Interviewer: The target is an SsgA family sporulation/cell division regulator from Streptomyces.
Target sequence: MSTPVDATFCYDVDDPFVVRAEFRPMHDSSVTWDLGRDLLDSGTKDTAGAGEVRVWPLLADRGDNSVFLRIGPPRASALFEIDLSGLRAWLRRTYLHVPRGSEADRIDWGALARRLLTDS
Starting binder: MSLEEEARELLRKDREFYAELFRRGGIEEVSFEGDTLVITLPDREVRYDDERLEAVLRLLLEFLLMVDSEKYARPRPPQ

Co-folded model of the target and the binder:
Amino acid sequence: MSTPVDATFCYDVDDPFVVRAEFRPMHDSSVTWDLGRDLLDSGTKDTAGAGEVRVWPLLADRGDNSVFLRIGPPRASALFEIDLSGLRAWLRRTYLHVPRGSEADRIDWGALARRLLTDS
Amino acid sequence: MSLEEEARELLRKDREFYAELFRRGGIEEVSFEGDTLVITLPDREVRYDDERLEAVLRLLLEFLLMVDSEKYARPRPPQ
């Protein structure tokens, strides 16, 4: 289904590789996706995608530039339109807090290792 | 493709990428020796080749996929 609905993006510095996107295609329902932060950033510049997600910019002659986000299989996908300059500014703020290439510094590897290394 | 096959492929094809990430977090190496998953730390080595392997592979695979941020997109489980 292709409907213009609001999308909410959240970035948690303790989950530094992903952006949480919440979509509300219907009044009392929502779906949430984890999208790679770099996937979204690439999609502001040129077509990017992973699996059932595609992200691409549309540069309008009148300066109302958009990013489109398509989620889902071809016959049941949803299309979302996002302000390009807004998304870029928002992503830039996330990259100021957690620079590209520094994401691993945020991972509590001791906690991850304990989960991987318990004998149970 | 099984969890083991997928994890093996990611670790093999992107070995240096993942090796750098693991080392930044204190894990010296994550590898397979035959059907055994081996996690190497500075002071010890942990090996999985039994019924616990699947659970460990699920945790590991989600991490391997998520850190490739240019190619990651997954529906989030309901809270």
The structures and the direction of every binding change here are computed predictions, and no measurement has confirmed them. The first step is L59→I. L59 sits on the binder's third helix, against the target's R115 and L116. Is predicted binding worse or better with this edit?

Designer: Better, so I59 is carried into the reference. The new side chain still rests against the target's R115 and L116, and the binder's F63 now also reaches the target's I107. Isoleucine is as greasy as leucine but branches closer to the backbone, and that shape may suit this surface slightly differently.

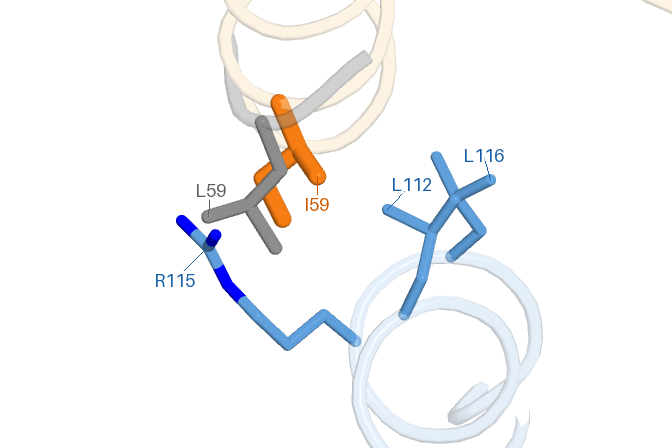
L59→I beside the target's L112, R115 and L116, with the old side chain in gray, the new one in orange and the target's residues in blue. Only one of the repeated predictions is pictured each time, with dashes for its possible hydrogen bonds; a bond that most other predictions lack is treated as absent in the text.

Interviewer: The next edit is K71→G, in the loop before the binder's last strand. K71 only grazes the target's A50. Would the variant be expected to bind less well than the reference?

Designer: No, about as well, so the reference stays as it is. G71 grazes A50 just as lightly. The lysine had little contact to lose, which probably explains the flat result.

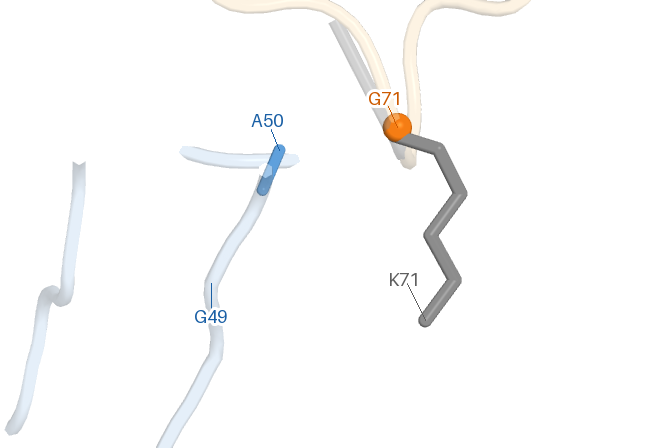
K71→G near the target's G49 and A50.

Interviewer: Now V56→F, on the third helix, where the valine has only slight contact with the target's L116. Is it likely to strengthen binding?

Designer: No, the prediction is that it weakens it, and V56 stays. F56 does press against L116, so the edit gains contact at its own position. Phenylalanine is much bulkier than valine, though, and may crowd this spot. The binder's S69 also shifts, losing its hydrogen bonds to the backbone of the target's F17 and R37.

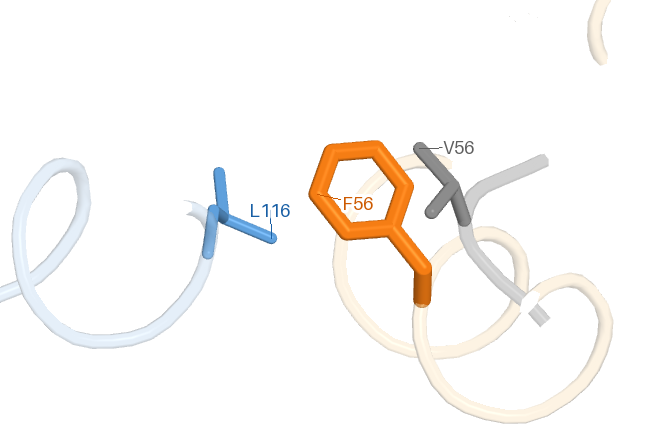
V56→F facing the target's L116.

Interviewer: The following step joins two edits, Y48→F + E70→F. Y48, on the third strand, hydrogen-bonds to the backbone of the target's L116. E70, in the loop, lies against the target's D38 despite their matching negative charges, and hydrogen-bonds to the target's S42. Is predicted binding worse or better?

Designer: Far worse, and the reference is unchanged. The model doesn't place either new side chain reliably, so there are no new contacts to cite. Phenylalanine can make neither of the old side-chain hydrogen bonds, which may be part of the cost. The step can't say which edit does the harm.

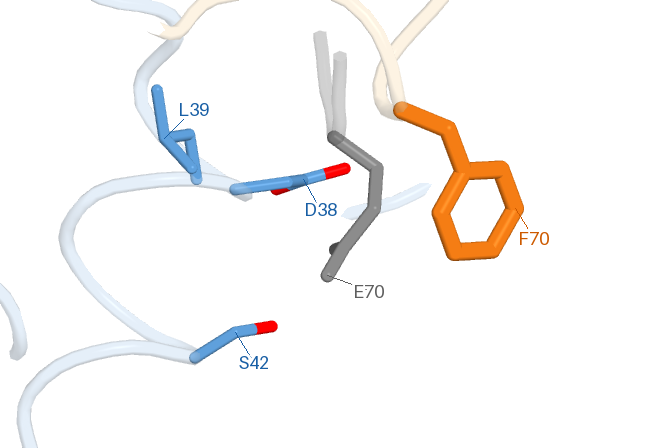
E70→F near the target's D38, L39 and S42, with the variant laid onto the earlier design's pose.

Interviewer: Back to position 59 with I59→R. The isoleucine lies against the target's R115 and L116. Would the arginine variant be expected to bind less well than the reference?

Designer: Yes, far less well, so I59 stays. R59 hydrogen-bonds to the backbone of the target's R115, L116 and T118, yet that doesn't rescue the prediction. A likely reason is that a positive charge now sits beside the target's own R115, where a greasy side chain used to be. The binder's Y48 also loses its bond to L116.

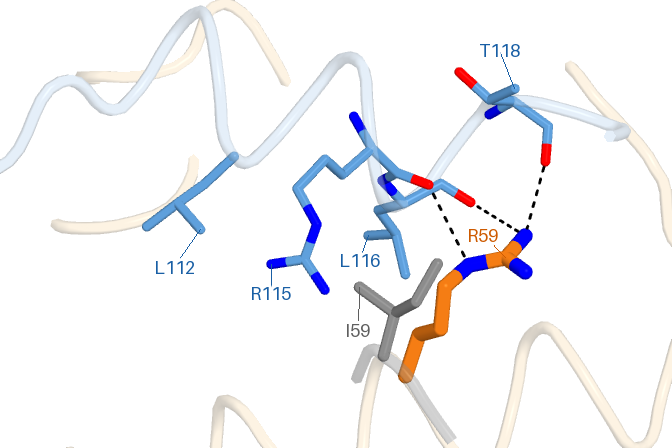
I59→R among the target's L112, R115, L116 and T118.

Interviewer: Next comes F22→S, on the binder's second helix. F22 has only a light touch on the target's W109. Is the edit likely to strengthen binding?

Designer: Probably neutral by prediction, and the reference stands. S22 has no steady contact with the target. Nearby, the binder's R24 now rests on W109 and its I27 on A113, while F63 lets go of I107. With so little contact at stake, a flat result is reasonable.

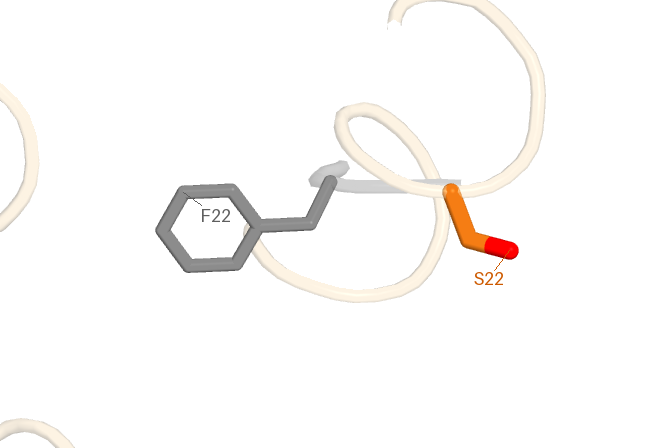
F22→S, with the old binder laid onto the new pose and no target residue close enough to be drawn.

Interviewer: Another pair: V67→F + E70→A. V67, at the end of the third helix, rests on the target's F17. E70 has the same contacts with D38 and S42 as before. Is predicted binding worse or better?

Designer: Far worse, and neither edit is kept. F67 covers both F17 and W109 on the target, but A70 merely brushes G36, so the contacts with D38 and S42 are gone. The binder's S69 loses ground too. Alanine is too short and nonpolar to replace the glutamate's hydrogen bond, which may matter, but the two edits aren't separated.

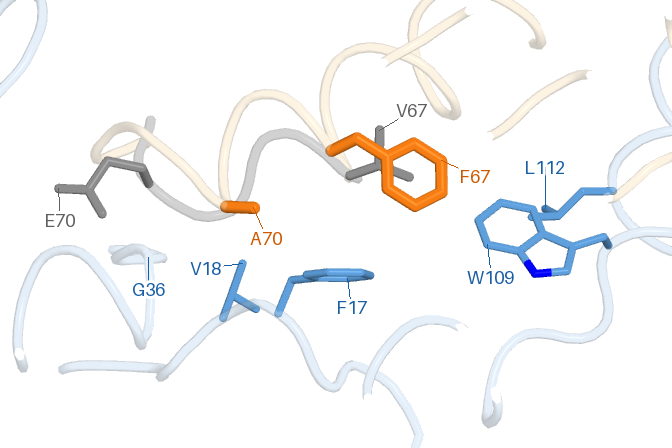
V67→F and E70→A near the target's F17, V18, G36, W109 and L112, with the old binder laid onto the new pose.

Interviewer: Then L60→V, on the third helix, where the leucine just meets the target's L116. Would this variant be expected to bind less well?

Designer: No, about as well, and the reference keeps L60. V60 meets L116 just as lightly. One small greasy side chain replaces another at the edge of the contact, so little changes. The binder's R24 does lose its salt bridge with the target's D105 in this model, with no predicted penalty.

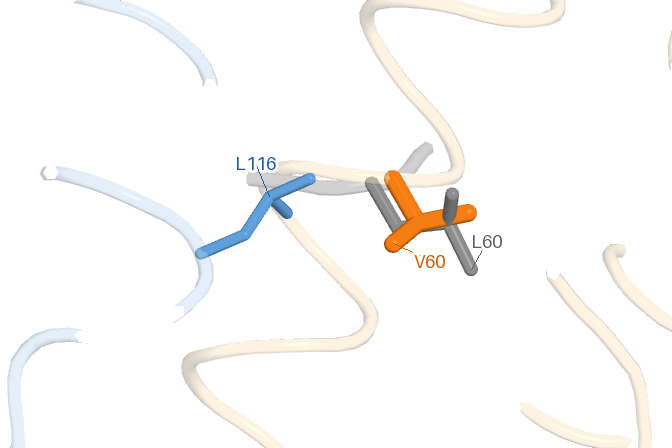
L60→V near the target's L116.

Interviewer: The next step is Y72→N, on the binder's last strand. Y72 covers the target's V18 and D34, and its backbone pairs with that of G36. Is the edit likely to strengthen binding?

Designer: No, it's predicted to weaken it greatly, and Y72 stays. N72 keeps the backbone pairing with G36 but loses the side-chain contact with V18 and D34. Asparagine is small and polar, so it probably can't replace the broad aromatic surface.

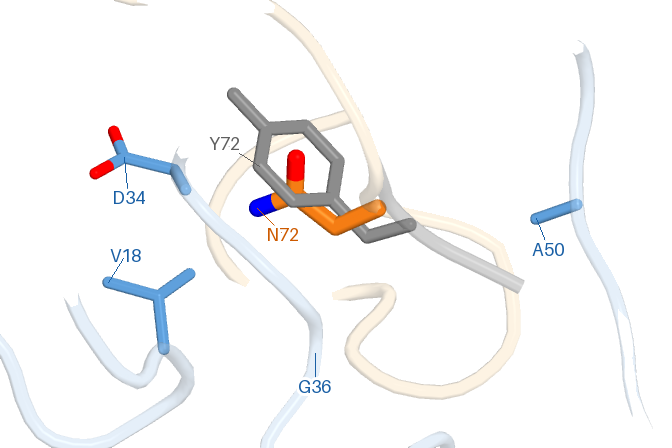
Y72→N beside the target's V18, D34, G36 and A50.

Interviewer: Now E62→Q + R74→F. E62, on the third helix, has no steady contact with the target. R74, on the last strand, pairs through its backbone with the target's D34. Is predicted binding worse or better?

Designer: Far worse, so the reference holds. Neither new side chain is placed reliably, so the contacts don't explain the drop, and the step doesn't show which edit is responsible.

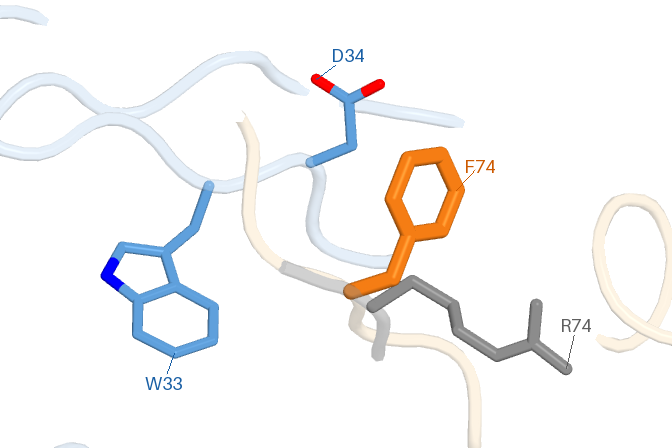
R74→F near the target's W33 and D34.

Interviewer: E62→Q returns in the next step, now with S69→A. S69 is in the loop. Its side chain hydrogen-bonds to the backbone of the target's F17, R37 and D38, and its own backbone pairs with L39. Would the variant be expected to bind less well?

Designer: Yes, far less well, and both edits are dropped. A69 still rests on F17, but all those hydrogen bonds are gone, while Q62 only skims R115. Alanine lacks serine's hydroxyl, a plausible source of the loss, though E62→Q is again along for the ride.

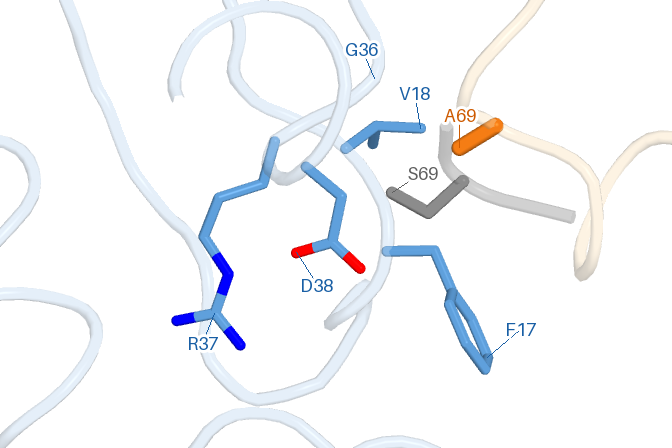
S69→A among the target's F17, V18, G36, R37 and D38.

Interviewer: D68→N comes next, also in the loop. D68 has no steady contact with the target. Is it likely to strengthen binding?

Designer: Yes, by prediction, and N68 joins I59 in the reference. N68 has no steady contact either, so the contacts don't explain the gain. The edit does remove a negative charge one residue away from S69, which meets the target's acidic D38, so less repulsion is a possible reason.

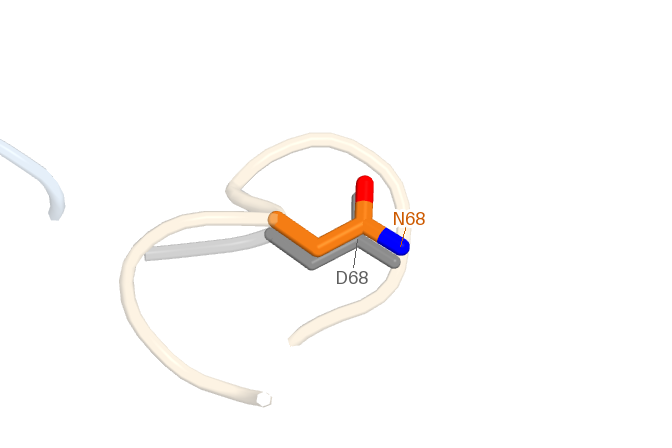
D68→N, with no target residue close enough to be drawn.

Interviewer: Another pair is R24→Y + R76→M. R24 only skirts the target's A104 and D105. R76, in the tail, forms a salt bridge with D34, pairs through its backbone with T32 and lies close to the like-charged R20. Is predicted binding worse or better?

Designer: Worse, so both arginines stay. Y24 gains contact with A104 and D105, including a hydrogen bond to D105. M76 keeps only a backbone pairing, now with D34. Methionine has no charge to hold D34, which may outweigh the gain at 24, but the pair leaves that unproven.

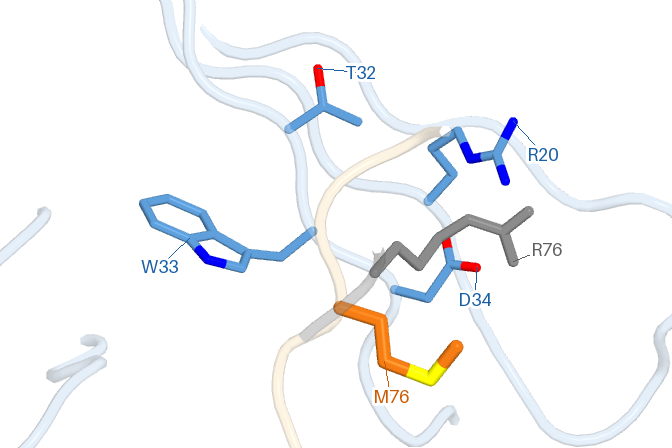
R76→M beside the target's R20, T32, W33 and D34.

Interviewer: K71→G reappears, this time with L21→N. L21, on the second helix, rests on the target's A104 and W109, and K71 still only grazes the target, at G49 and A50. Would this variant be expected to bind less well than the reference?

Designer: No, better, and both edits are carried forward. N21 keeps W109 but gives up A104, while the binder's own F17 now covers both. Asparagine is smaller than leucine, which may leave room for that ring. K71→G alone was neutral on an earlier reference, which hints at L21→N, but L21→N is never tested by itself.

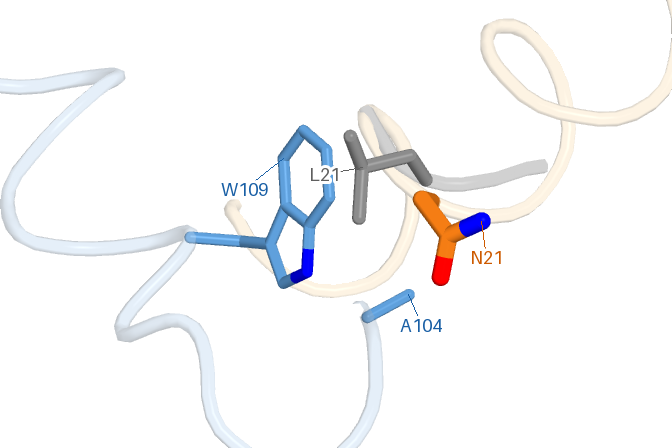
L21→N near the target's A104 and W109, with the old binder laid onto the new pose.

Interviewer: Now L65→E, on the third helix, where the leucine has no steady contact with the target. Is it likely to strengthen binding?

Designer: Probably neutral, so L65 remains. E65 makes no steady contact either, which fits the flat prediction. The binder's S69 regains its bonds to the backbone of F17 and R37, with no predicted benefit.

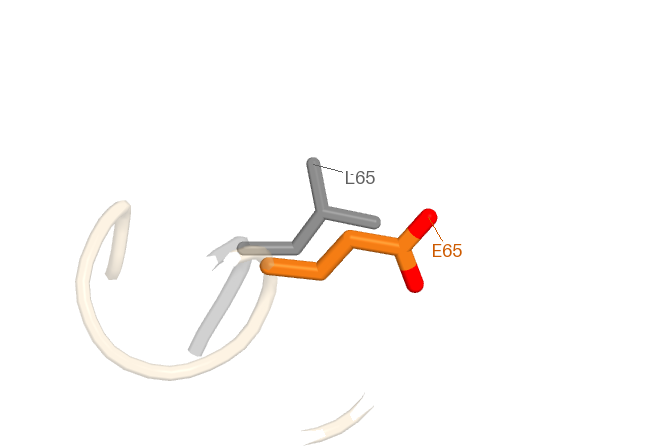
L65→E, with no target residue close enough to be drawn.

Interviewer: And Y72→L? In this reference the tyrosine covers the target's V18 and G36, and its backbone still pairs with G36. Is predicted binding worse or better?

Designer: Far worse, and Y72 stays. L72 keeps the backbone pairing and touches V18 and D34, but the binder's A73 loses W33 and its V56 loses L116. Leucine is greasy but smaller than tyrosine and not aromatic, so grease alone probably isn't enough here.

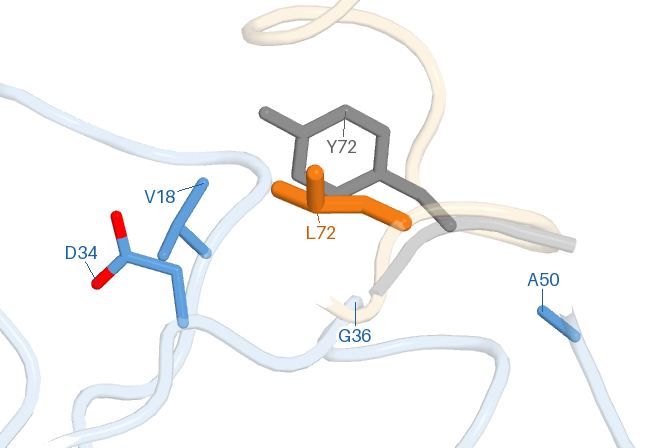
Y72→L near the target's V18, D34, G36 and A50.

Interviewer: Which design ends up as the best?

Designer: The one from the L21→N + K71→G step, which also carries L59→I and D68→N. It is predicted to bind far better than the starting design.
Final binder: MSLEEEARELLRKDREFYAENFRRGGIEEVSFEGDTLVITLPDREVRYDDERLEAVLRILLEFLLMVNSEGYARPRPPQ

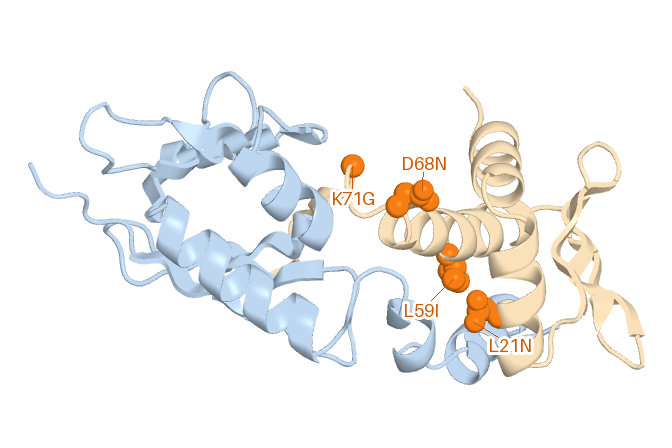
The whole final complex, with the target in pale blue, the binder in pale orange and the changed side chains as orange spheres.

Interviewer: So what does this target want from a binder?

Designer: The predictions favor a large aromatic at 72, over the target's V18 and G36. Both a small polar residue and a greasy, non-aromatic one cost a great deal there, even with the backbone pairing intact. At 59, against R115 and L116, they favor a branched greasy side chain and warn against a positive charge. At 56, valine is preferred to a bulky ring.

Other lessons are less certain because edits came together. Keeping serine at 69, glutamate at 70, tyrosine at 48 and arginine at 76 looks prudent, since each was changed only in pairs that did worse. On the second helix, asparagine at 21 alongside the binder's F17 appears to suit A104 and W109. In the loop, an uncharged residue at 68 is favored over an aspartate, though no contact shows why.

Positions 22, 60, 65 and 71 tolerated the single edits tried, so they offer room for other needs. The thing to avoid is judging an edit by added contact alone: F56 and R59 both gained some and were still predicted to bind less well.